# Fitting a nanobody to a PLA2c domain

How can one small binder satisfy a surface that mixes aromatic rings and prolines with charged side chains and polar backbone? Nonpolar groups favor burial, while polar groups need new partners when they lose water. This site, on a PLA2c domain-containing protein from Hucho hucho, spreads both kinds across helices, strands and loops.

Target sequence: MASKEKIQLVDAGLKINSPYPPVLRTSRDVDLIISLDFSEGDPFETVISAKEYARQQKVPFPPVKESVREEKDHPRDCYVFEGRRPEEPTIMHMPLFNLQNCQGEEEIKKEREKYTTFQQHYGAPEIEHLLKKAKDNLKNNKCRILEQILLAVRRRKNRKFVAQ

Starting nanobody: QVKLQESGGGLVQPGESLTLSCAVSVRVENLYSVGWYRQAPGKQREMVASIFNNGGIVYLDSVKGRFTVSRDNTKNTVKLQMNSLKPEDTAIYYCNAIGRLGLMHKHYWGQGTQVTVSS

A model of the two together, with the target as the first chain:
Amino acid sequence: MASKEKIQLVDAGLKINSPYPPVLRTSRDVDLIISLDFSEGDPFETVISAKEYARQQKVPFPPVKESVREEKDHPRDCYVFEGRRPEEPTIMHMPLFNLQNCQGEEEIKKEREKYTTFQQHYGAPEIEHLLKKAKDNLKNNKCRILEQILLAVRRRKNRKFVAQ
Amino acid sequence: QVKLQESGGGLVQPGESLTLSCAVSVRVENLYSVGWYRQAPGKQREMVASIFNNGGIVYLDSVKGRFTVSRDNTKNTVKLQMNSLKPEDTAIYYCNAIGRLGLMHKHYWGQGTQVTVSS
Repeated sequence: MASKEKIQLVDAGLKINSPYPPVLRTSRDVDLIISLDFSEGDPFETVISAKEYARQQKVPFPPVKESVREEKDHPRDCYVFEGRRPEEPTIMHMPLFNLQNCQGEEEIKKEREKYTTFQQHYGAPEIEHLLKKAKDNLKNNKCRILEQILLAVRRRKNRKFVAQ
Repeated sequence: QVKLQESGGGLVQPGESLTLSCAVSVRVENLYSVGWYRQAPGKQREMVASIFNNGGIVYLDSVKGRFTVSRDNTKNTVKLQMNSLKPEDTAIYYCNAIGRLGLMHKHYWGQGTQVTVSS
């Protein structure tokens, strides 16, 4: 298990809407952010907004190309935005509905609409469906997550070495 | 359900000021963010200013130093003070909030208020 104080996970449970800004205020202590995105519509809006927040607040943030928004209607299941400098965290961004867990743009659109419009409350089956989608995204990317954890540990060690 | 109502738009001369106000139907401190977007004819809607739940503020670069966003948690209002207005600031200004609907993040929008800056 990697160092818990160096890795911060965005909880998918009851806090699925945790915004980036609180995590970024402690970015010096964070080497890896795993973001499970439950955003309506554009799954990249949160990370692009976080990039702009970091720029204005002068907080380290990895490079994120605006062009990822071209994939907003057919996102992949995992995006890795690697930190270039030692102080920049790496972000693993996982859109809830994606080409891995949905059959194309039409199913993605249908799933998003089901959970963002005309719904006043969710029953247990809908909650279980959303949680299963999120869980499968993590399982399908288990090896990539472990790899990024190891890379984050190496970057922390290199940071201490260079700072001397 | 979050409802947003804007007021304060109008027609002004270049260099003048306007204050936009937005009444919010829920406690503003419980929202992920509140703020203002604008849309000029033929252009995409763009963020003008946002206040995040941790108090952090972000502005569109072209309005920094001229516009100030604020929230009043007692009155459940969000305001945009617009100083030194330019013709390029002409747009429909929308109050925006991001909150939760069930497990999902959702944008909520007001109806918009017109701001026109002309000589």

Every structure and effect reported here is computed, not measured. Numbering is sequential along each chain rather than by an antibody scheme. Each mutant is built on and compared with the reference, the best design so far.

## V58Y and G102L

How does the V58Y/G102L mutant compare with the reference in predicted affinity?

Prediction: It falls short. Both swaps add bulk, in CDR2 and CDR3 respectively. Neither the starting nanobody nor this mutant can be placed reliably on the target, so contacts cannot explain the result.

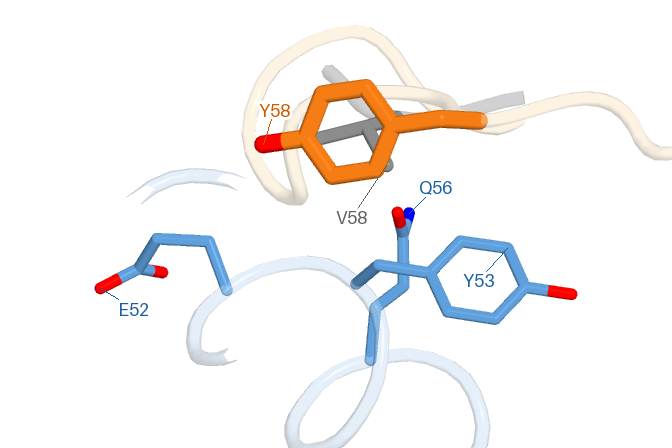
V58Y near target Glu52, Tyr53 and Gln56, with the old side chain gray, the new one orange and target residues blue. Only one of the repeated predictions is pictured each time, with dashes for its possible hydrogen bonds; the text counts only contacts that most of the models share.

## Y108R

True or false: Y108R boosts predicted affinity.

Prediction: False; it goes down. A CDR3 aromatic ring gives way to a flexible, positively charged side chain, and the binding geometry remains uncertain.

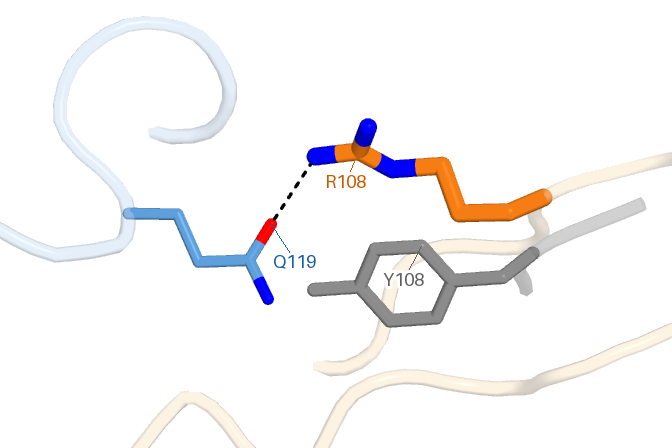
Y108R with target Gln119.

## R100K

What does R100K mean for modelled binding?

Prediction: Reduced binding. Lysine keeps this CDR3 charge but offers fewer hydrogen-bond donors. Without a dependable pose, we cannot tell whether that matters.

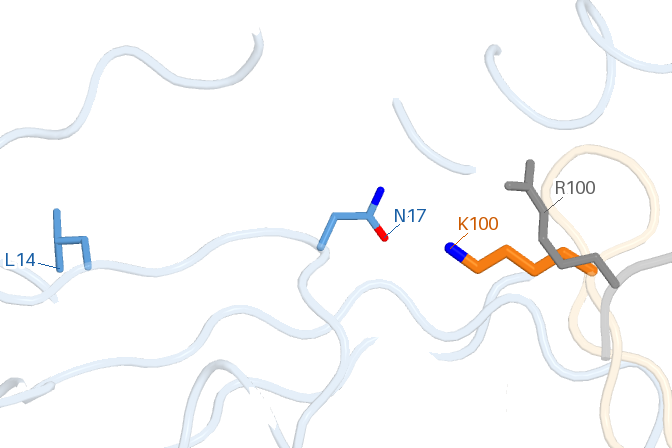
R100K with target Leu14 and Asn17.

## N54Y

Should N54Y take priority when choosing binders to make?

Prediction: No; expected binding falls. A small CDR2 amide becomes a large phenol, with no identifiable partner for either.

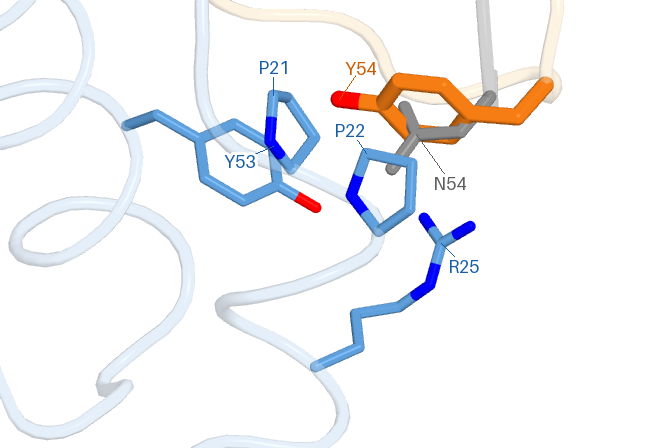
N54Y with target Pro21, Arg25 and Tyr53.

## K106Q

Is the K106Q mutant expected to bind less well than the reference?

Prediction: Yes, less well. CDR3 loses a positive charge while staying polar, and the nanobody's placement is still unresolved.

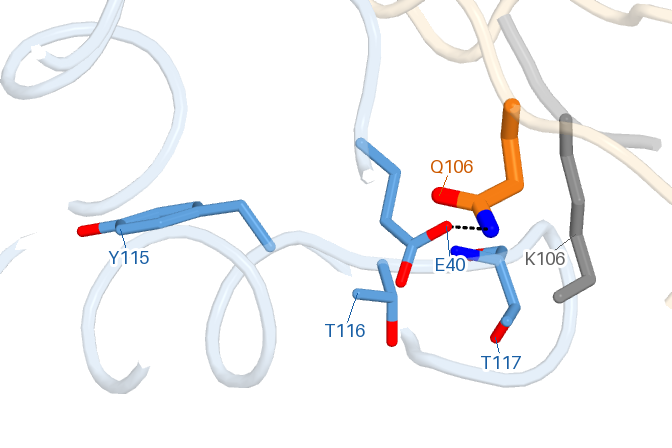
K106Q with target Glu40, Tyr115 and Thr117.

## Y32R and L103I

Does pairing Y32R with L103I damage modelled binding?

Prediction: It does; binding suffers. CDR1 trades a ring for a charge, and a CDR3 side chain branches closer to the backbone. Neither swap can be blamed individually.

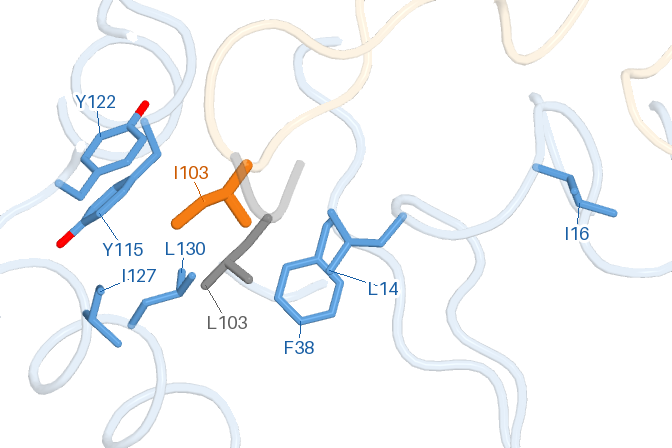
L103I with target Phe38, Tyr122 and Leu130.

## F52V and K106Y

How does the predicted affinity of F52V/K106Y compare with the reference's?

Prediction: It is lower. CDR2 loses an aromatic ring while CDR3 gains one, again without a trustworthy pose.

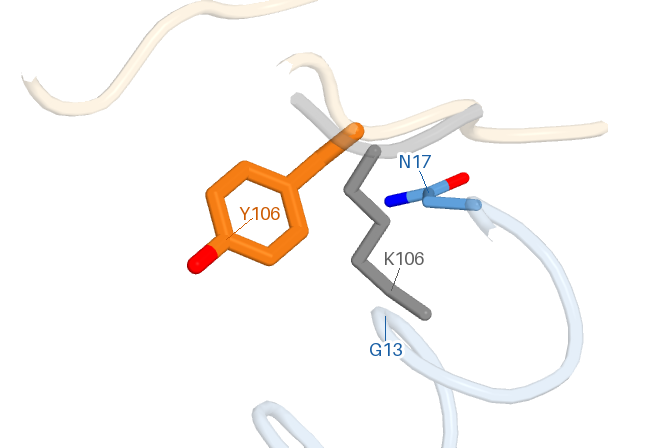
K106Y with target Gly13 and Asn17, the old binder overlaid on the new pose.

## N54Y and G102V

True or false: N54Y with G102V raises predicted affinity.

Prediction: False; it drops. Valine restricts the CDR3 backbone more than glycine does, but N54Y was already unfavorable alone, so valine's part is unclear.

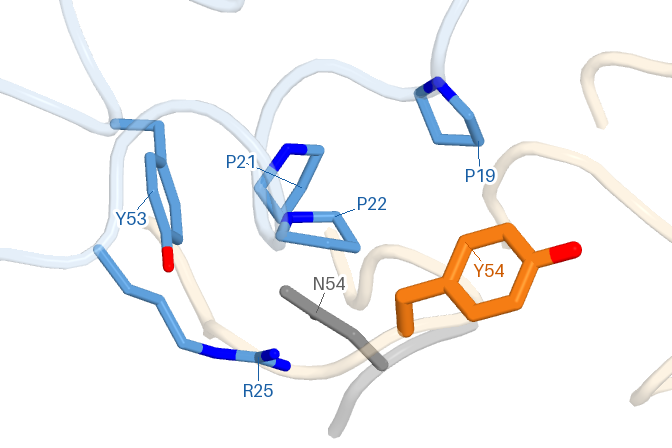
N54Y with target Pro19, Pro21, Arg25 and Tyr53.

## R100G and G102S

What is the modelled consequence of R100G with G102S?

Prediction: Weaker binding. CDR3 sheds a charge and gains a hydroxyl, with no reliable contacts to interpret. The starting nanobody is still the reference.

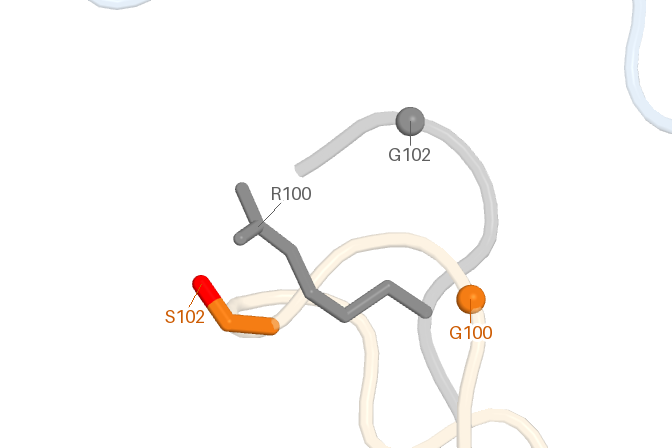
R100G and G102S, the old binder overlaid on the new pose, with no target residue near enough to draw.

## N54D and H107S

Should the N54D/H107S mutant be prioritized?

Prediction: Yes; expected binding rises. A defined pose now emerges. In CDR2, Asp54 rests against target Pro21, forms a salt bridge with target Arg25 and hydrogen-bonds to target Tyr53. A carboxylate suits this pairing of a cation and a hydroxyl donor. In CDR3, Ser107 hydrogen-bonds to target Glu45. This mutant cannot divide the credit between the swaps, and both are carried forward.

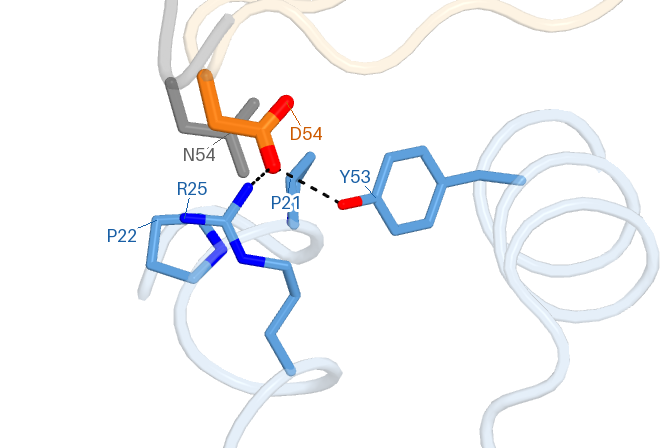
N54D with target Pro21, Arg25 and Tyr53.

## G102L

Is the G102L mutant expected to bind less well than the reference?

Prediction: No, far better. Gly102 in CDR3 has no consistent partner, whereas Leu102 meets target Ile127 and Leu130, plausibly burying nonpolar surface.

The pose also shifts. Binder Tyr37 gains a hydrogen bond to target Glu45, and binder Met47 replaces Phe52 against target Ser49, while binder His105 loses a backbone bond to target Glu40. G102L fared poorly alongside V58Y, so that companion or the earlier background may have masked its value. Leu102 joins the reference.

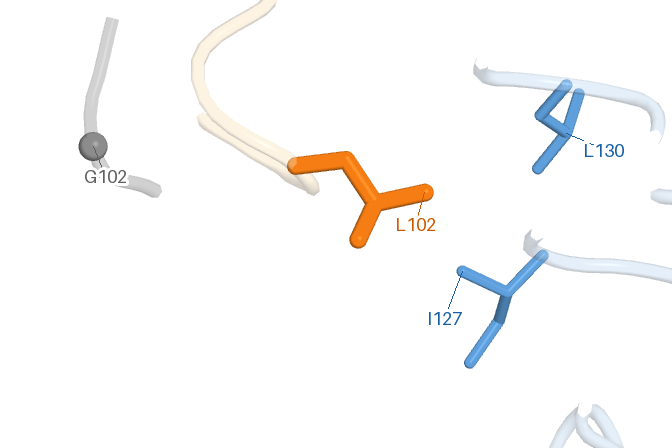
G102L with target Ile127 and Leu130, the old binder overlaid on the new pose.

## H105R

Does H105R damage modelled binding?

Prediction: It does, severely. His105 in CDR3 nestles among target Asn17, Tyr20 and Asp37, hydrogen-bonds to Ser35 and the Ser18 backbone, and pairs its own backbone with target Leu36 and Phe38. With arginine, the pose becomes unreliable. The longer, charged side chain probably cannot fit where the compact ring does. His105 stays.

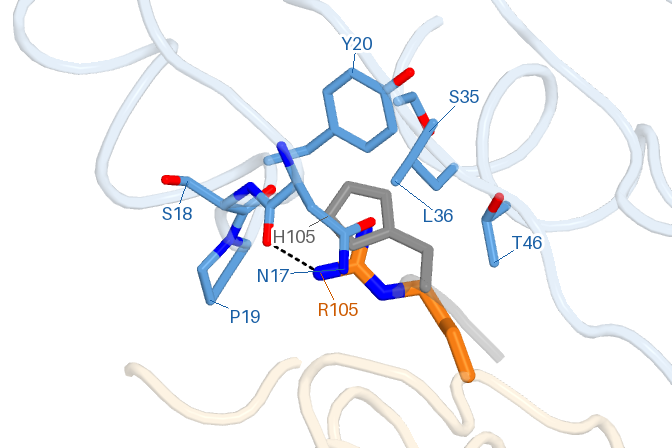
H105R with target Asn17, Tyr20, Ser35 and Leu36.

## L101I

How does L101I compare with the reference in predicted affinity?

Prediction: It falls far short. Both isomers touch target Phe38 and Tyr122, so this CDR3 residue's own contacts do not explain the drop. Nearby, binder His105 loses target Asp37, and binder Lys106 loses its bond to the target Phe38 backbone. Branching nearer the backbone may disturb the loop in this background. Leu101 stays.

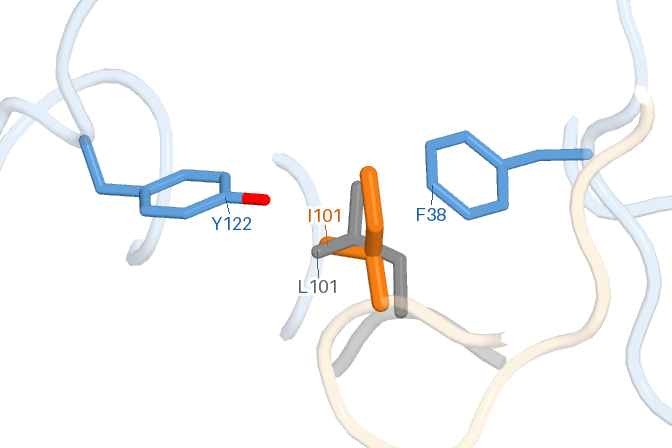
L101I with target Phe38 and Tyr122.

## F52W and Y108R

True or false: F52W with Y108R boosts predicted affinity.

Prediction: True, it goes up. In CDR2, Trp52 keeps phenylalanine's contacts with target Pro21 and Tyr53, and its larger ring system also reaches Ser49. In CDR3, Tyr108 only grazes target Glu40, whereas Arg108 forms a salt bridge with it, hydrogen-bonds to the target Thr116 backbone and lies against Phe118.

Binder Val2 and Leu31 also reach target Phe118, although binder Leu102 loses target Ile127. Y108R alone hurt the starting design, and neither swap is isolated here. Both enter the reference.

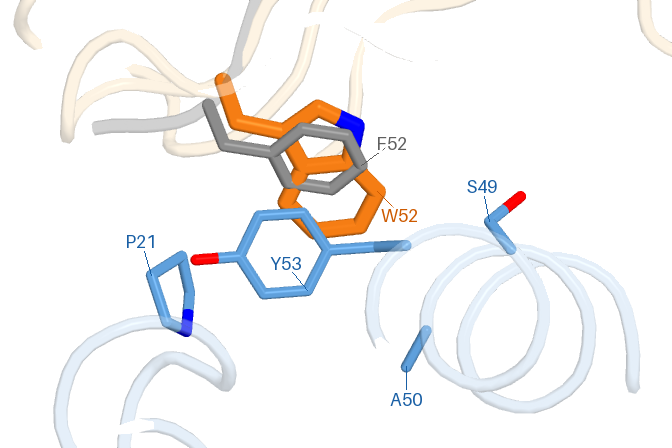
F52W with target Pro21, Ser49 and Tyr53.

## L101I in the Trp52/Arg108 background

What does L101I do to modelled binding in this reference?

Prediction: Binding is essentially unaltered. Leu101 touches target Phe38, Phe118, Gln119 and Tyr122, while isoleucine keeps only the two phenylalanines. This time binder Lys106 does not lose its bond to the target Phe38 backbone, so the loop may be better supported. With nothing gained, Leu101 stays.

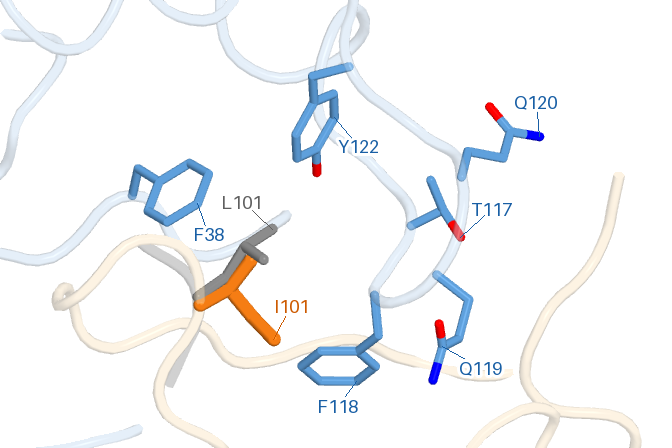
L101I with target Phe38, Phe118, Gln119 and Tyr122.

## S107H

Should S107H be prioritized?

Prediction: No; expected binding falls sharply. Binder Ser107 hydrogen-bonds to target Ser39 through both side chain and backbone, and pairs backbone to backbone with Glu40. Restoring histidine leaves no dependable pose, suggesting that this close approach needs a small residue. The reversal shows that Ser107 matters in its own right, and it stays.

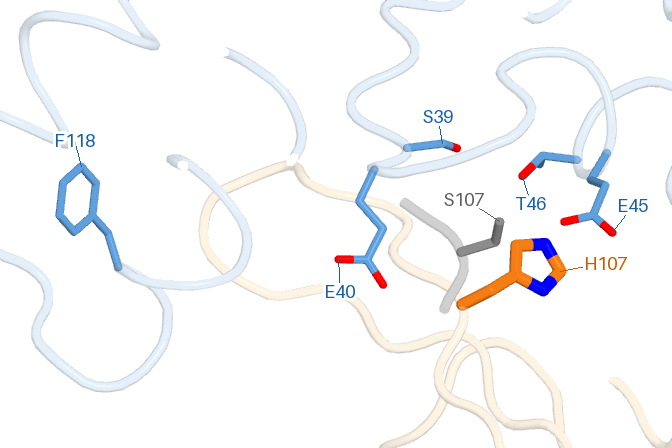
S107H with target Ser39, Glu40 and Glu45.

## Y32F and D54Q

Is the Y32F/D54Q mutant expected to bind less well than the reference?

Prediction: Yes, much less well. Tyr32 in CDR1 covers target Pro19, Tyr20 and Pro21, while phenylalanine touches Ser18 and Pro19. Neutral Gln54 gives up the salt bridge to target Arg25 and the hydrogen bond to Tyr53, bonding to Arg25 only through its own backbone. Binder Tyr37 also loses target Glu45. The missing charge is a plausible cause, but the missing hydroxyl may contribute. Neither swap is kept.

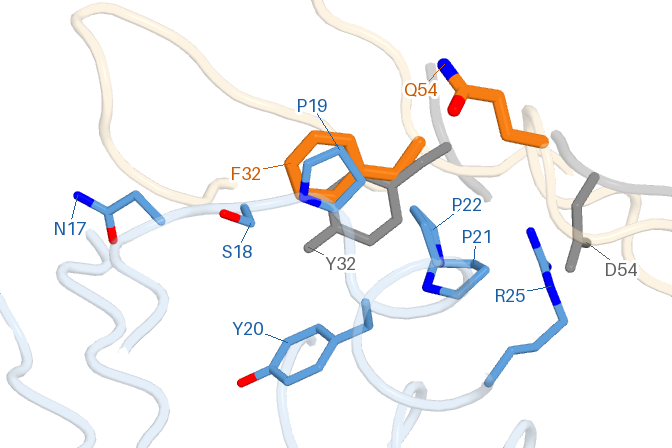
Y32F and D54Q with target Pro19, Tyr20, Pro21 and Arg25.

## R100V

Does R100V damage modelled binding?

Prediction: It doesn't; binding improves. Arg100 in CDR3 touches target Pro19 and hydrogen-bonds to the Asn17 backbone. Valine keeps only the proline contact, and binder Leu101, His105 and Lys106 each lose a contact too, so the contacts do not explain the gain. A compact, branched side chain might steady the loop as the lysine and glycine tried in the starting design would not. Val100 is kept.

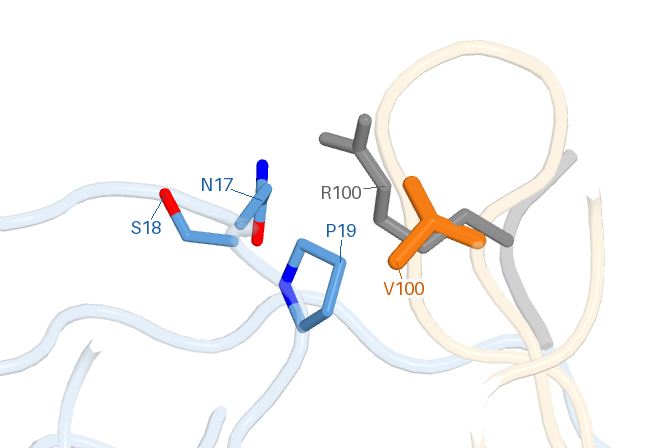
R100V with target Asn17, Ser18 and Pro19.

## What this target wants

The best design combines F52W, N54D, R100V, G102L, H107S and Y108R. It has a confidently modelled interface and is predicted to bind far better than the start.

Final sequence: QVKLQESGGGLVQPGESLTLSCAVSVRVENLYSVGWYRQAPGKQREMVASIWNDGGIVYLDSVKGRFTVSRDNTKNTVKLQMNSLKPEDTAIYYCNAIGVLLLMHKSRWGQGTQVTVSS

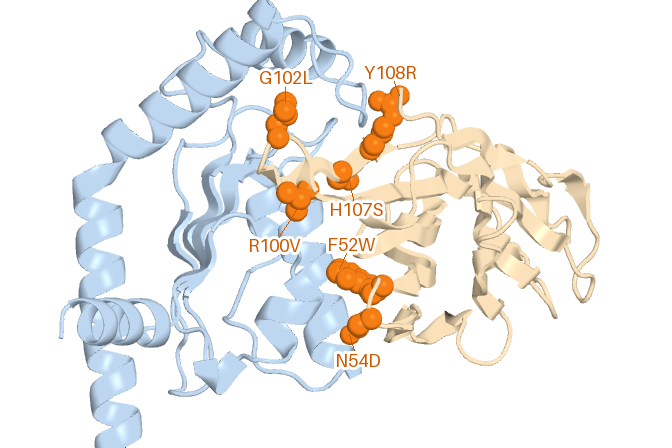
The final complex, with the target pale blue, the binder pale orange and side chains that differ from the start as orange spheres.

The predictions favor a CDR3 that runs along the target backbone from Leu36 to Glu40, with compact His105, hydrogen-bonding Lys106 and small Ser107. The preceding binder residues supply nonpolar surface: in the final model, Val100 meets target Pro19, Leu101 meets Phe38, Leu102 meets Tyr122, and Met104 meets Leu36, Phe38, Leu96 and Leu130.

Around target Pro21, they favor the binder's aromatic Tyr32 and Trp52, with acidic Asp54 facing target Arg25 and Tyr53. Framework Tyr37 adds hydrogen bonds to target Glu45 and Ser49. The case for binder Arg108 is less certain, since its salt bridge is not among the final contacts.

The predictions disfavor arginine at binder position 105, histidine at 107, and removing the Asp54 charge together with the Tyr32 hydroxyl. Isoleucine at 101 is neutral at best, and its cost depends on the rest of the binder.